# Designing a minibinder against a Companilactobacillus transcriptional regulator

A loop tryptophan, with its broad aromatic ring, is the most distinctive residue of this largely helical site. The target is a transcriptional regulator from Companilactobacillus sp., or possibly one domain of it, and the binder is a helical protein of 79 residues. Every structure and binding outcome here is computed rather than measured.

Target sequence: MIELSKRKLAYLEELYSDYTNINNLIATRVLELDHPWKQTDENIGGGRSSHISRPQEEIVIKRENDIRLQWLLKLQVAGDKAVEQFTDEQQRMYELKYLSNDYYDWEIVGDIMGCSHTSIYRKRYKFLELLGKQIGYC

Starting binder: SEEAAEAVKQRIEELMAQPSTEENILELLRLFDEMFRLIQELAAAGDHEAAREFLKEWGYLNAKFRKRNHAWIIRRLRQ

In silico complex, binder last:
């Protein structure tokens, strides 16, 4: 059994946060790779572009080689697998902590759920461990 | 086109104003895919500003949709 360090637990919280927005993160990166508008020089008179039309095969290879996009896709799969395994209690923790616009810390989540502060931090560990298992931390 | 992307966006907004039935959730998933395809067409045509604006709206609506329907999405993932 591998125990999760404090640093890994904090990172798993960041990953859950990214996961709540994962479809947008993936879509944004896909659009950037397919149409790299940021690399175009400022338009002085219109019509001037360094871009050449790219074959579809080159776009697919570029996506497959992009480290950021490939990580986002793996995070999506890992998050899906973690969410799939949630108990009803863990679903409520996820809703309160990550889906609300209230930015609750864990102690407030515990207060809402009727948990002591010690109890909510034990439940937090188990909640984070679900994602940790999917990315190979444990 | 911009007109097509706007029409799909408005359809998404209409369905999101209705009860979250399974039929509506499935149609919304399809519409989000269709809107993204239209956004890619705008970018391919060189209309990058329009593509970025629609992507912002797509992202906002998609996040709202998933937040509202997370229980159904979780059940579907469990199969």
């Amino acid at each position: 059994m591998i125990e999760l360090s404090k640093r890994k637990l904090a990172y798993l919280e960041e990953l859950y946060s990214d996961y709540t927005n994962i479809n947008n993160l993936i879509a944004t990166r896909v659009l950037e790779l397919d149409h790299p508008w940021k690399q175009t020089d400022e338009n002085i008179g219109g019509g001037r572009s360094s871009h050449i039309s790219r074959p579809q095969e080159e776009i697919v290879i570029k996506r497959e080689n992009d480290i950021r996009l490939q990580w986002l896709l793996k995070l999506q799969v890992a998050g899906d697998k973690a969410v799939e395994q949630f108990t009803d209690e863990q679903q409520r923790m996820y809703e309160l902590k990550y889906l609300s616009n209230d930015y609750y810390d864990w102690e407030i989540v515990g207060d809402i759920m009727g948990c002591s502060h010690t109890s909510i931090y034990r439940k937090r560990y188990k909640f984070l461990e679900l994602l940790g298992k999917q990315i190979g931390y444990c | 086109s911009e007109e097509a992307a706007e029409a799909v966006k408005q359809r998404i907004e209409e369905l999101m104003a209705q009860p979250s039935t399974e039929e509506n959730i499935l149609e919304l998933l399809r519409l989000f895919d269709e809107m993204f395809r239209l956004i890619q067409e705008l970018a391919a045509a060189g209309d990058h500003e329009a593509a970025r604006e629609f992507l912002k709206e797509w992202g906002y609506l998609n996040a709202k949709f998933r937040k509202r329907n997370h229980a159904w999405i979780i059940r579907r993932l469990r199969q």

The binder's second and third helices face the target. Each mutant is made from, and compared with, the baseline, meaning the best design so far. All substitutions are in the binder.

## 1. A43L

A43, in the second helix, rests against target H35. Versus the baseline, A43L is predicted to be a far weaker binder. No reliable bound structure emerges. Leucine may be too bulky here, at least with the binder in its original placement.

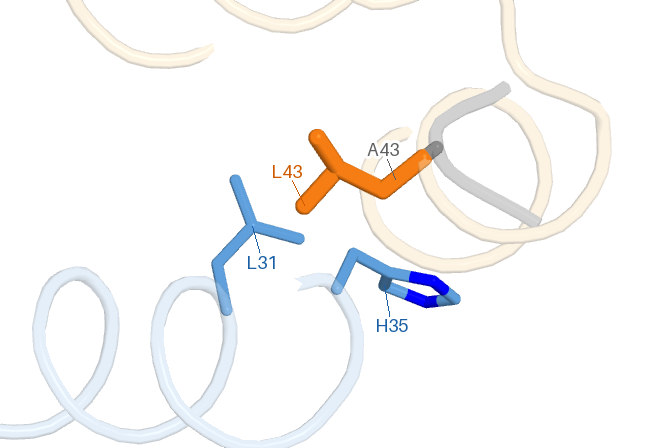
A43L near target L31 and H35, with the mutant laid onto the earlier pose and the old side chain gray, the new one orange and target residues blue. Here and below, any dashes link polar atoms that lie close in one sampled model; the text counts only contacts that most of the models share.

## 2. A44V

Next door, A44 only grazes target H35. The prediction is that A44V reduces binding. The model cannot place this mutant with confidence. So slight a contact explains little, though valine's branched side chain generally suits a helix less well than alanine does.

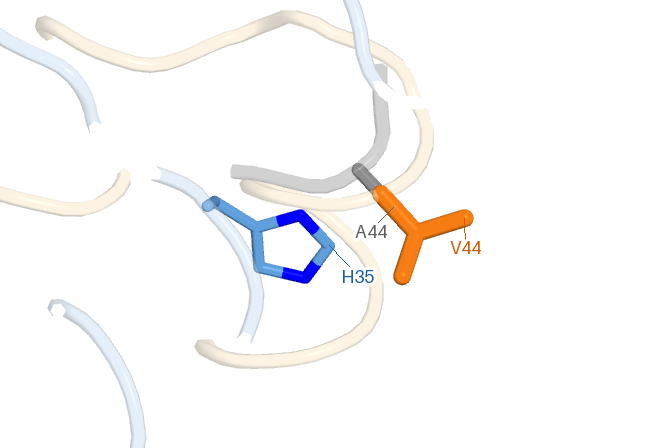
A44V beside target H35.

## 3. R52K/L55S/I74V

Along the third helix, R52 lies against target W37, L55 against target T28 and L31, and I74 against target V83 and Q91. This mutant shows much poorer predicted binding, with no dependable pose. Serine and valine both remove nonpolar surface, a plausible cost, but no single substitution can be blamed.

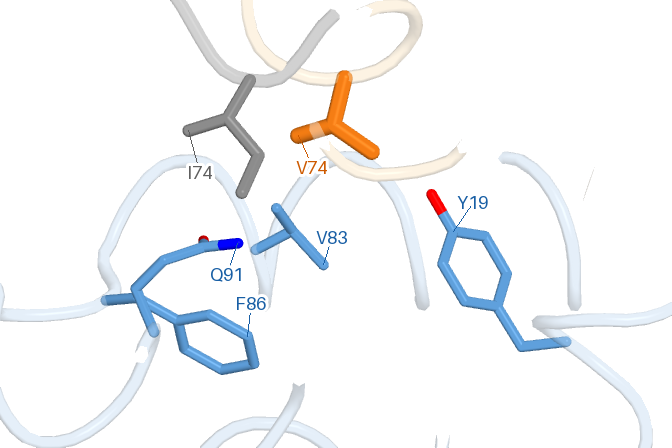
I74V with target Y19, V83, F86 and Q91.

## 4. F36A

F36, in the second helix, covers target A27 and V30. F36A is probably a far weaker binder than the baseline, and its placement is uncertain. Alanine presumably cannot reach across these small hydrophobic residues as the ring does.

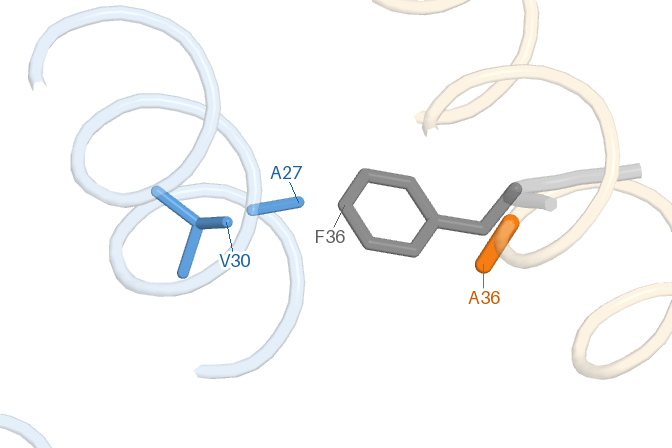
F36A opposite target A27 and V30.

## 5. Q40T/K67F/L77Q

Q40 hydrogen bonds to target D34. K67 lies along target L99 and hydrogen bonds to its backbone, while L77 touches target D80 and E84. The predicted call is a large loss of binding, and no convincing complex forms. Threonine is shorter than glutamine and phenylalanine has no side-chain donor, so both hydrogen bonds may be at risk.

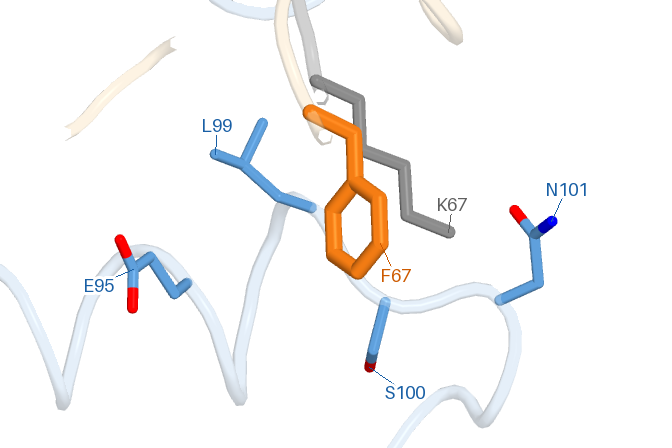
K67F with target E95, L99, S100 and N101.

## 6. L55Y

L55 sits against target T28 and L31. L55Y shows much poorer binding in the model, which finds no trustworthy pose. A long, rigid tyrosine probably does not fit where leucine meets the target helix.

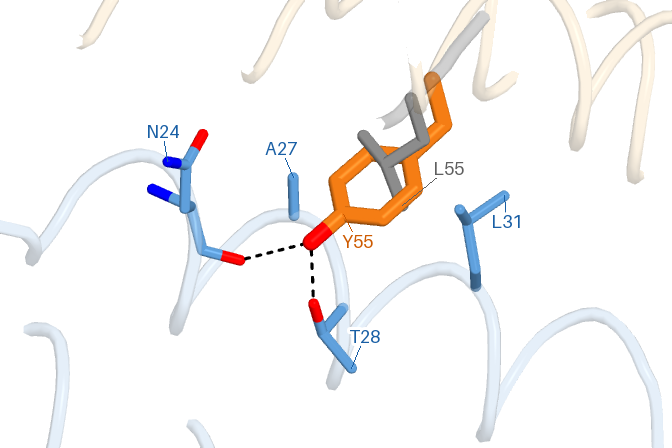
L55Y facing target N24, A27, T28 and L31.

## 7. K67E

K67 again starts with its packing and backbone hydrogen bond at target L99. Versus the baseline, K67E is expected to be the weaker binder. Its pose is unresolved. Like phenylalanine, glutamate cannot donate that hydrogen bond, and it also brings negative charge toward a region containing target E95.

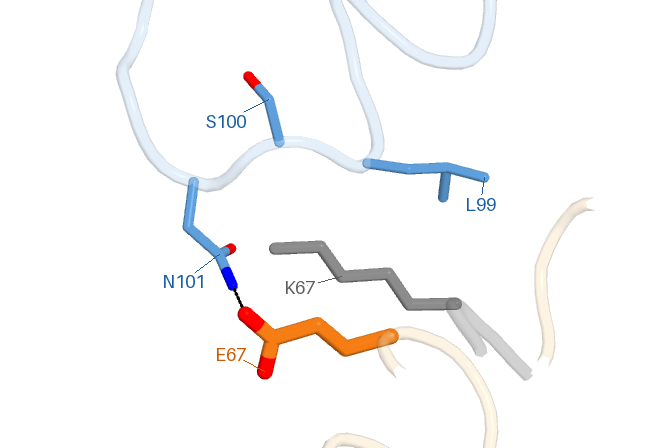
K67E near target L99, S100 and N101.

## 8. L77M

L77, near the end of the third helix, touches target D80 and E84. The prediction is that L77M does essentially nothing to binding. Methionine keeps D80 and lets go of E84, suggesting that this last contact matters little. The starting design remains the baseline.

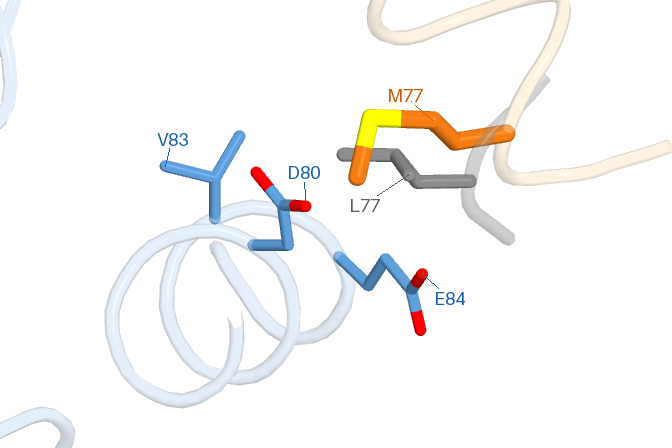
L77M with target D80, V83 and E84.

## 9. R52H

R52 leans on the ring of target W37. R52H shows much better predicted binding and becomes the baseline. Histidine also packs on W37, and further along the helix binder N62 now touches and hydrogen bonds to target N23. A compact ring may seat the helix better than a long, flexible side chain, although the local contacts alone do not explain so large a gain.

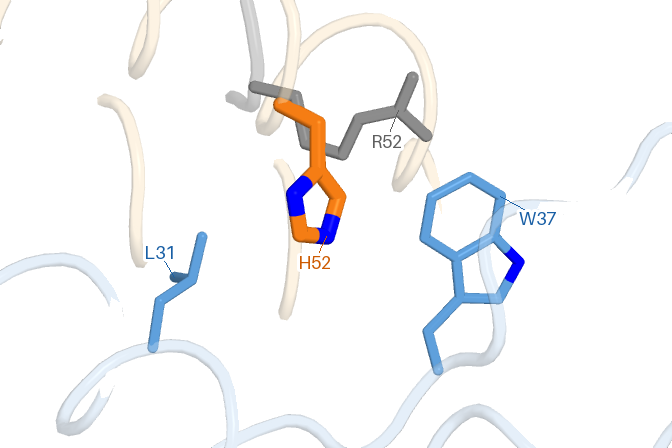
R52H beside target L31 and W37.

## 10. H70F

H70 hydrogen bonds to target E95 and packs against both E95 and L99. Versus the baseline, H70F is probably the stronger binder, and it is carried forward with H52.

Phenylalanine gives up E95 but settles among target V83, Q91, Y94 and L99. Meanwhile binder R66 leaves target N23, and binder I74 leaves target V83. Covering this largely hydrophobic patch seems to be worth more than the hydrogen bond.

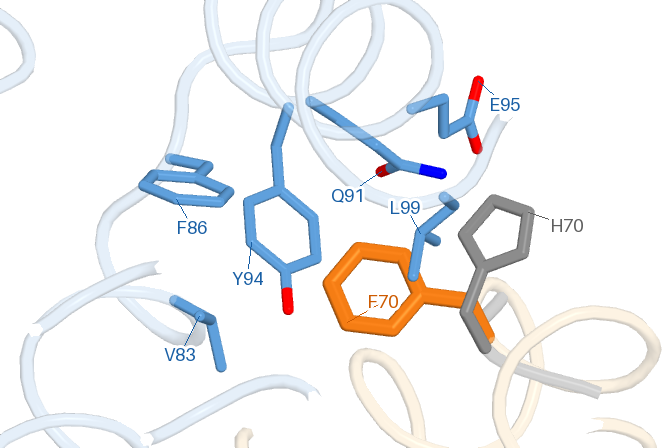
H70F among target V83, F86, Q91, Y94, E95 and L99.

## 11. A43T

A43 still rests on target H35. The predicted call for A43T is sharply reduced binding. Threonine makes no lasting target contact, although binder L55 gains packing on target L31 and binder R66 hydrogen bonds to target Y19. As with leucine, a branched side chain may sit poorly beside H35.

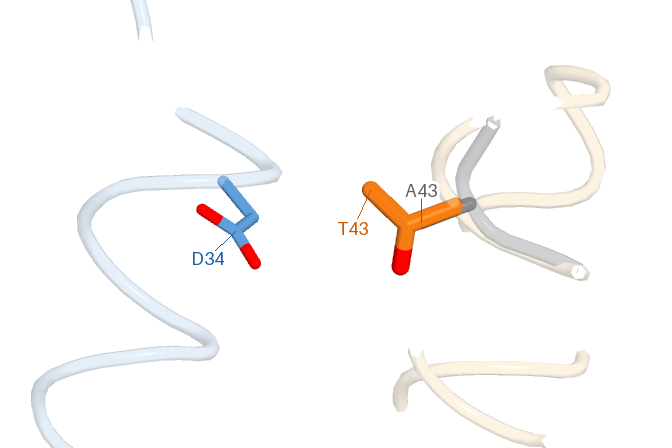
A43T near target D34, with the old binder laid onto the new pose.

## 12. A43F/G59K/L77N

A43 contacts target H35, G59 only brushes target N24, and L77 now touches just target D80. This mutant shows roughly unchanged predicted binding and is not kept.

The binder shifts. F43 packs on target L31 and H35, K59 lies against target N24 with a backbone hydrogen bond, and N77 loses touch with the target. Binder F36 trades target V30 for L31, while binder I39 and Q40 lose their partners. Gains and losses apparently cancel, and position 43 can evidently hold a large residue in this altered setting.

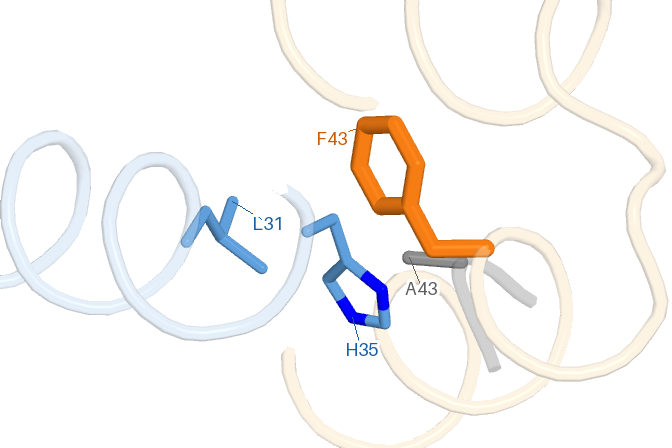
A43F with target L31 and H35.

## 13. F36L/F70D/R78Y

F36 covers target A27 and V30, and F70 contacts target V83, Q91, Y94 and L99. R78 packs on target E84 and hydrogen bonds to the backbone of E84 and F86. Versus the baseline, this mutant is predicted to be far weaker.

L36 retains only A27 and D70 only L99. Y78 packs on target D80 and E84 without the hydrogen bonds, and binder Q40 loses its bond to target D34. A charge on the hydrophobic patch is a likely cost, but any of the substitutions could contribute.

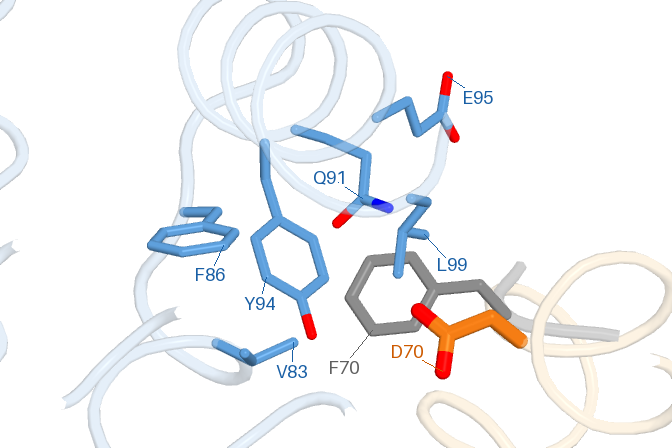
F70D among target V83, F86, Q91, Y94, E95 and L99.

## 14. L29E/A63L/R66F

L29 and A63 have no consistent target contact, and R66 merely skims target Y19, T20, I22 and N23. The prediction is that this combination enhances binding, so all three substitutions join the baseline.

L63 packs on target T20 and N21, and F66 bridges target Y19 and T20 to Y94 and L99. E29 stays clear of the target. The added nonpolar packing is the likely benefit, though no substitution is tested alone.

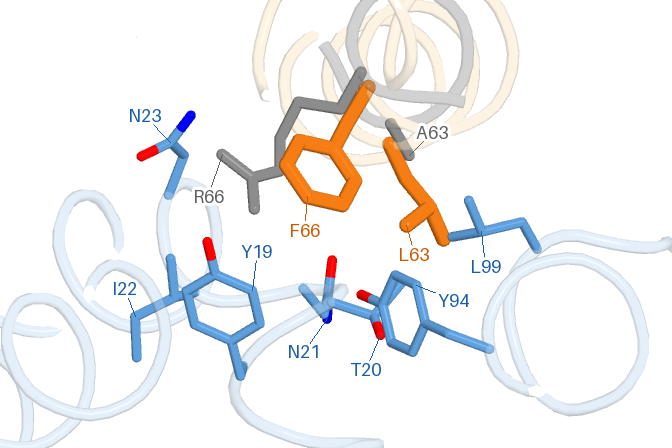
R66F and A63L with target Y19, T20, N21, I22, N23, Y94 and L99.

## 15. H48F/L63A/F66R

H48 touches target W37, L63 meets target T20 and N21, and F66 spans target Y19, T20, Y94 and L99. The mutant shows much poorer computed binding.

The restored A63 and R66 hardly reach the target. F48 keeps W37, but binder E49 and H52 lose it. This supports a role for L63 and F66 together, though disruption around the tryptophan could share the blame.

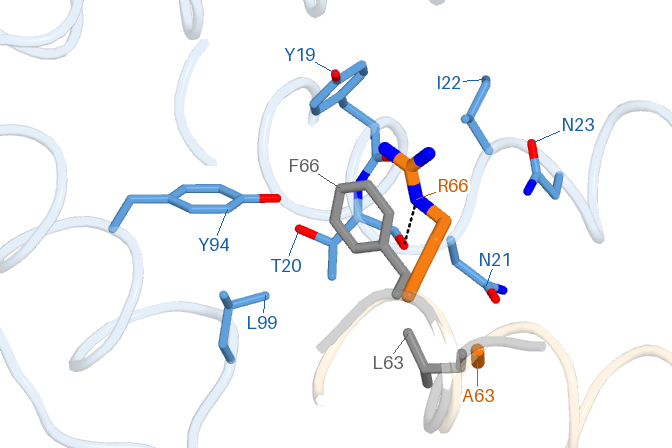
F66R and L63A with target Y19, T20, N21, I22, N23, Y94 and L99.

## 16. Q40L/F70L/R78Q

Q40 hydrogen bonds to target D34, F70 occupies the patch around target V83 and Y94, and R78 bonds to the backbone of target E84 and F86. Versus the baseline, this mutant is probably the weaker binder.

L40 swaps its hydrogen bond for packing on target L31. L70 touches target Y94, E95 and L99 but misses V83 and Q91, and Q78 holds only E84. Lost hydrogen bonds and shorter reach may both count.

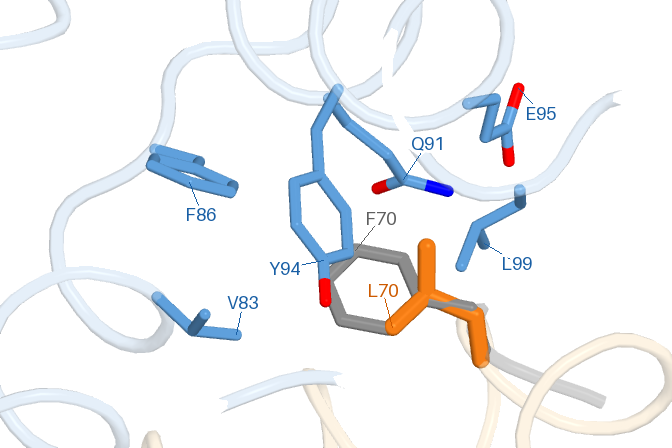
F70L among target V83, F86, Q91, Y94, E95 and L99.

## 17. E49D

E49, early in the third helix, lies against target W37. The predicted call is that E49D leaves binding about the same, and it is not kept. The shorter aspartate scarcely reaches W37, and binder H52 loses that contact too. Some loosening here appears tolerable.

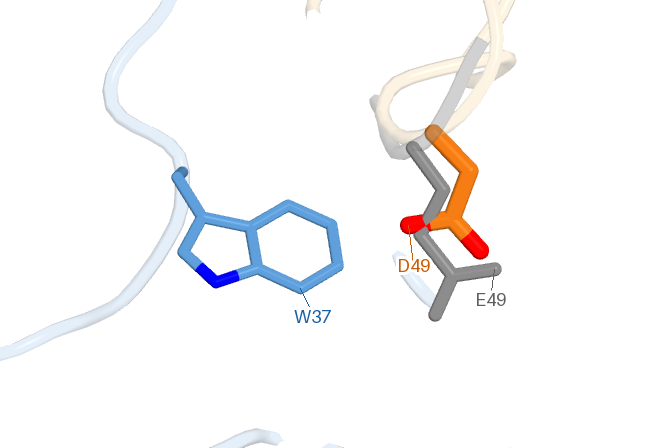
E49D beside target W37.

## What this target wants from a binder

The best design is mutant 14, which carries L29E/R52H/A63L/R66F/H70F relative to the start. It is predicted to bind far better, with a confidently modelled interface.

Final binder: SEEAAEAVKQRIEELMAQPSTEENILELERLFDEMFRLIQELAAAGDHEAAHEFLKEWGYLNLKFFKRNFAWIIRRLRQ

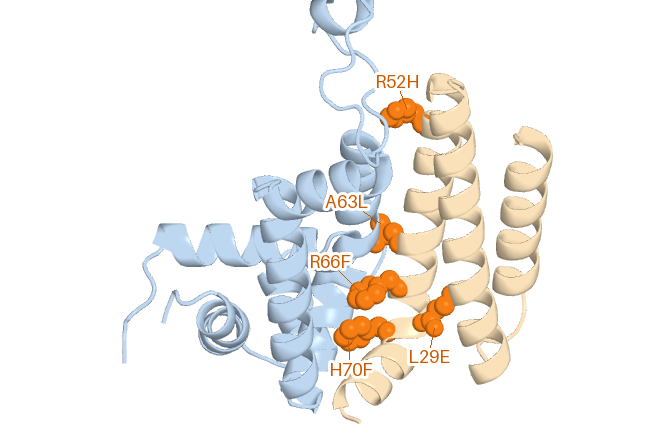
The final complex, with the target pale blue, the binder pale orange and side chains that differ from the start as orange spheres.

The predictions favor nonpolar packing along both binding helices. F36 covers target A27 and V30, L55 fits against target T28 and L31, and F70 occupies the patch around target V83, Y94 and L99. L63 and F66, supported only as part of a group, extend the packing toward target Y19, T20 and N21. Beside target W37, histidine at binder position 52 is strongly preferred to arginine.

The favored design also keeps hydrogen bonds from Q40 to target D34, N62 to target N23, K67 to target N101 and R78 to the backbone of target E84 and F86, although their separate contributions are uncertain. Binder positions 49 and 77 tolerate conservative changes.

The predictions argue against leucine or threonine at 43, valine at 44, alanine at 36, tyrosine at 55 and glutamate at 67. Smaller or charged replacements for F70 also fare poorly, though only combinations test them. Added bulk looks most promising where a side chain falls short of nonpolar target surface, and risky where the fit is already close.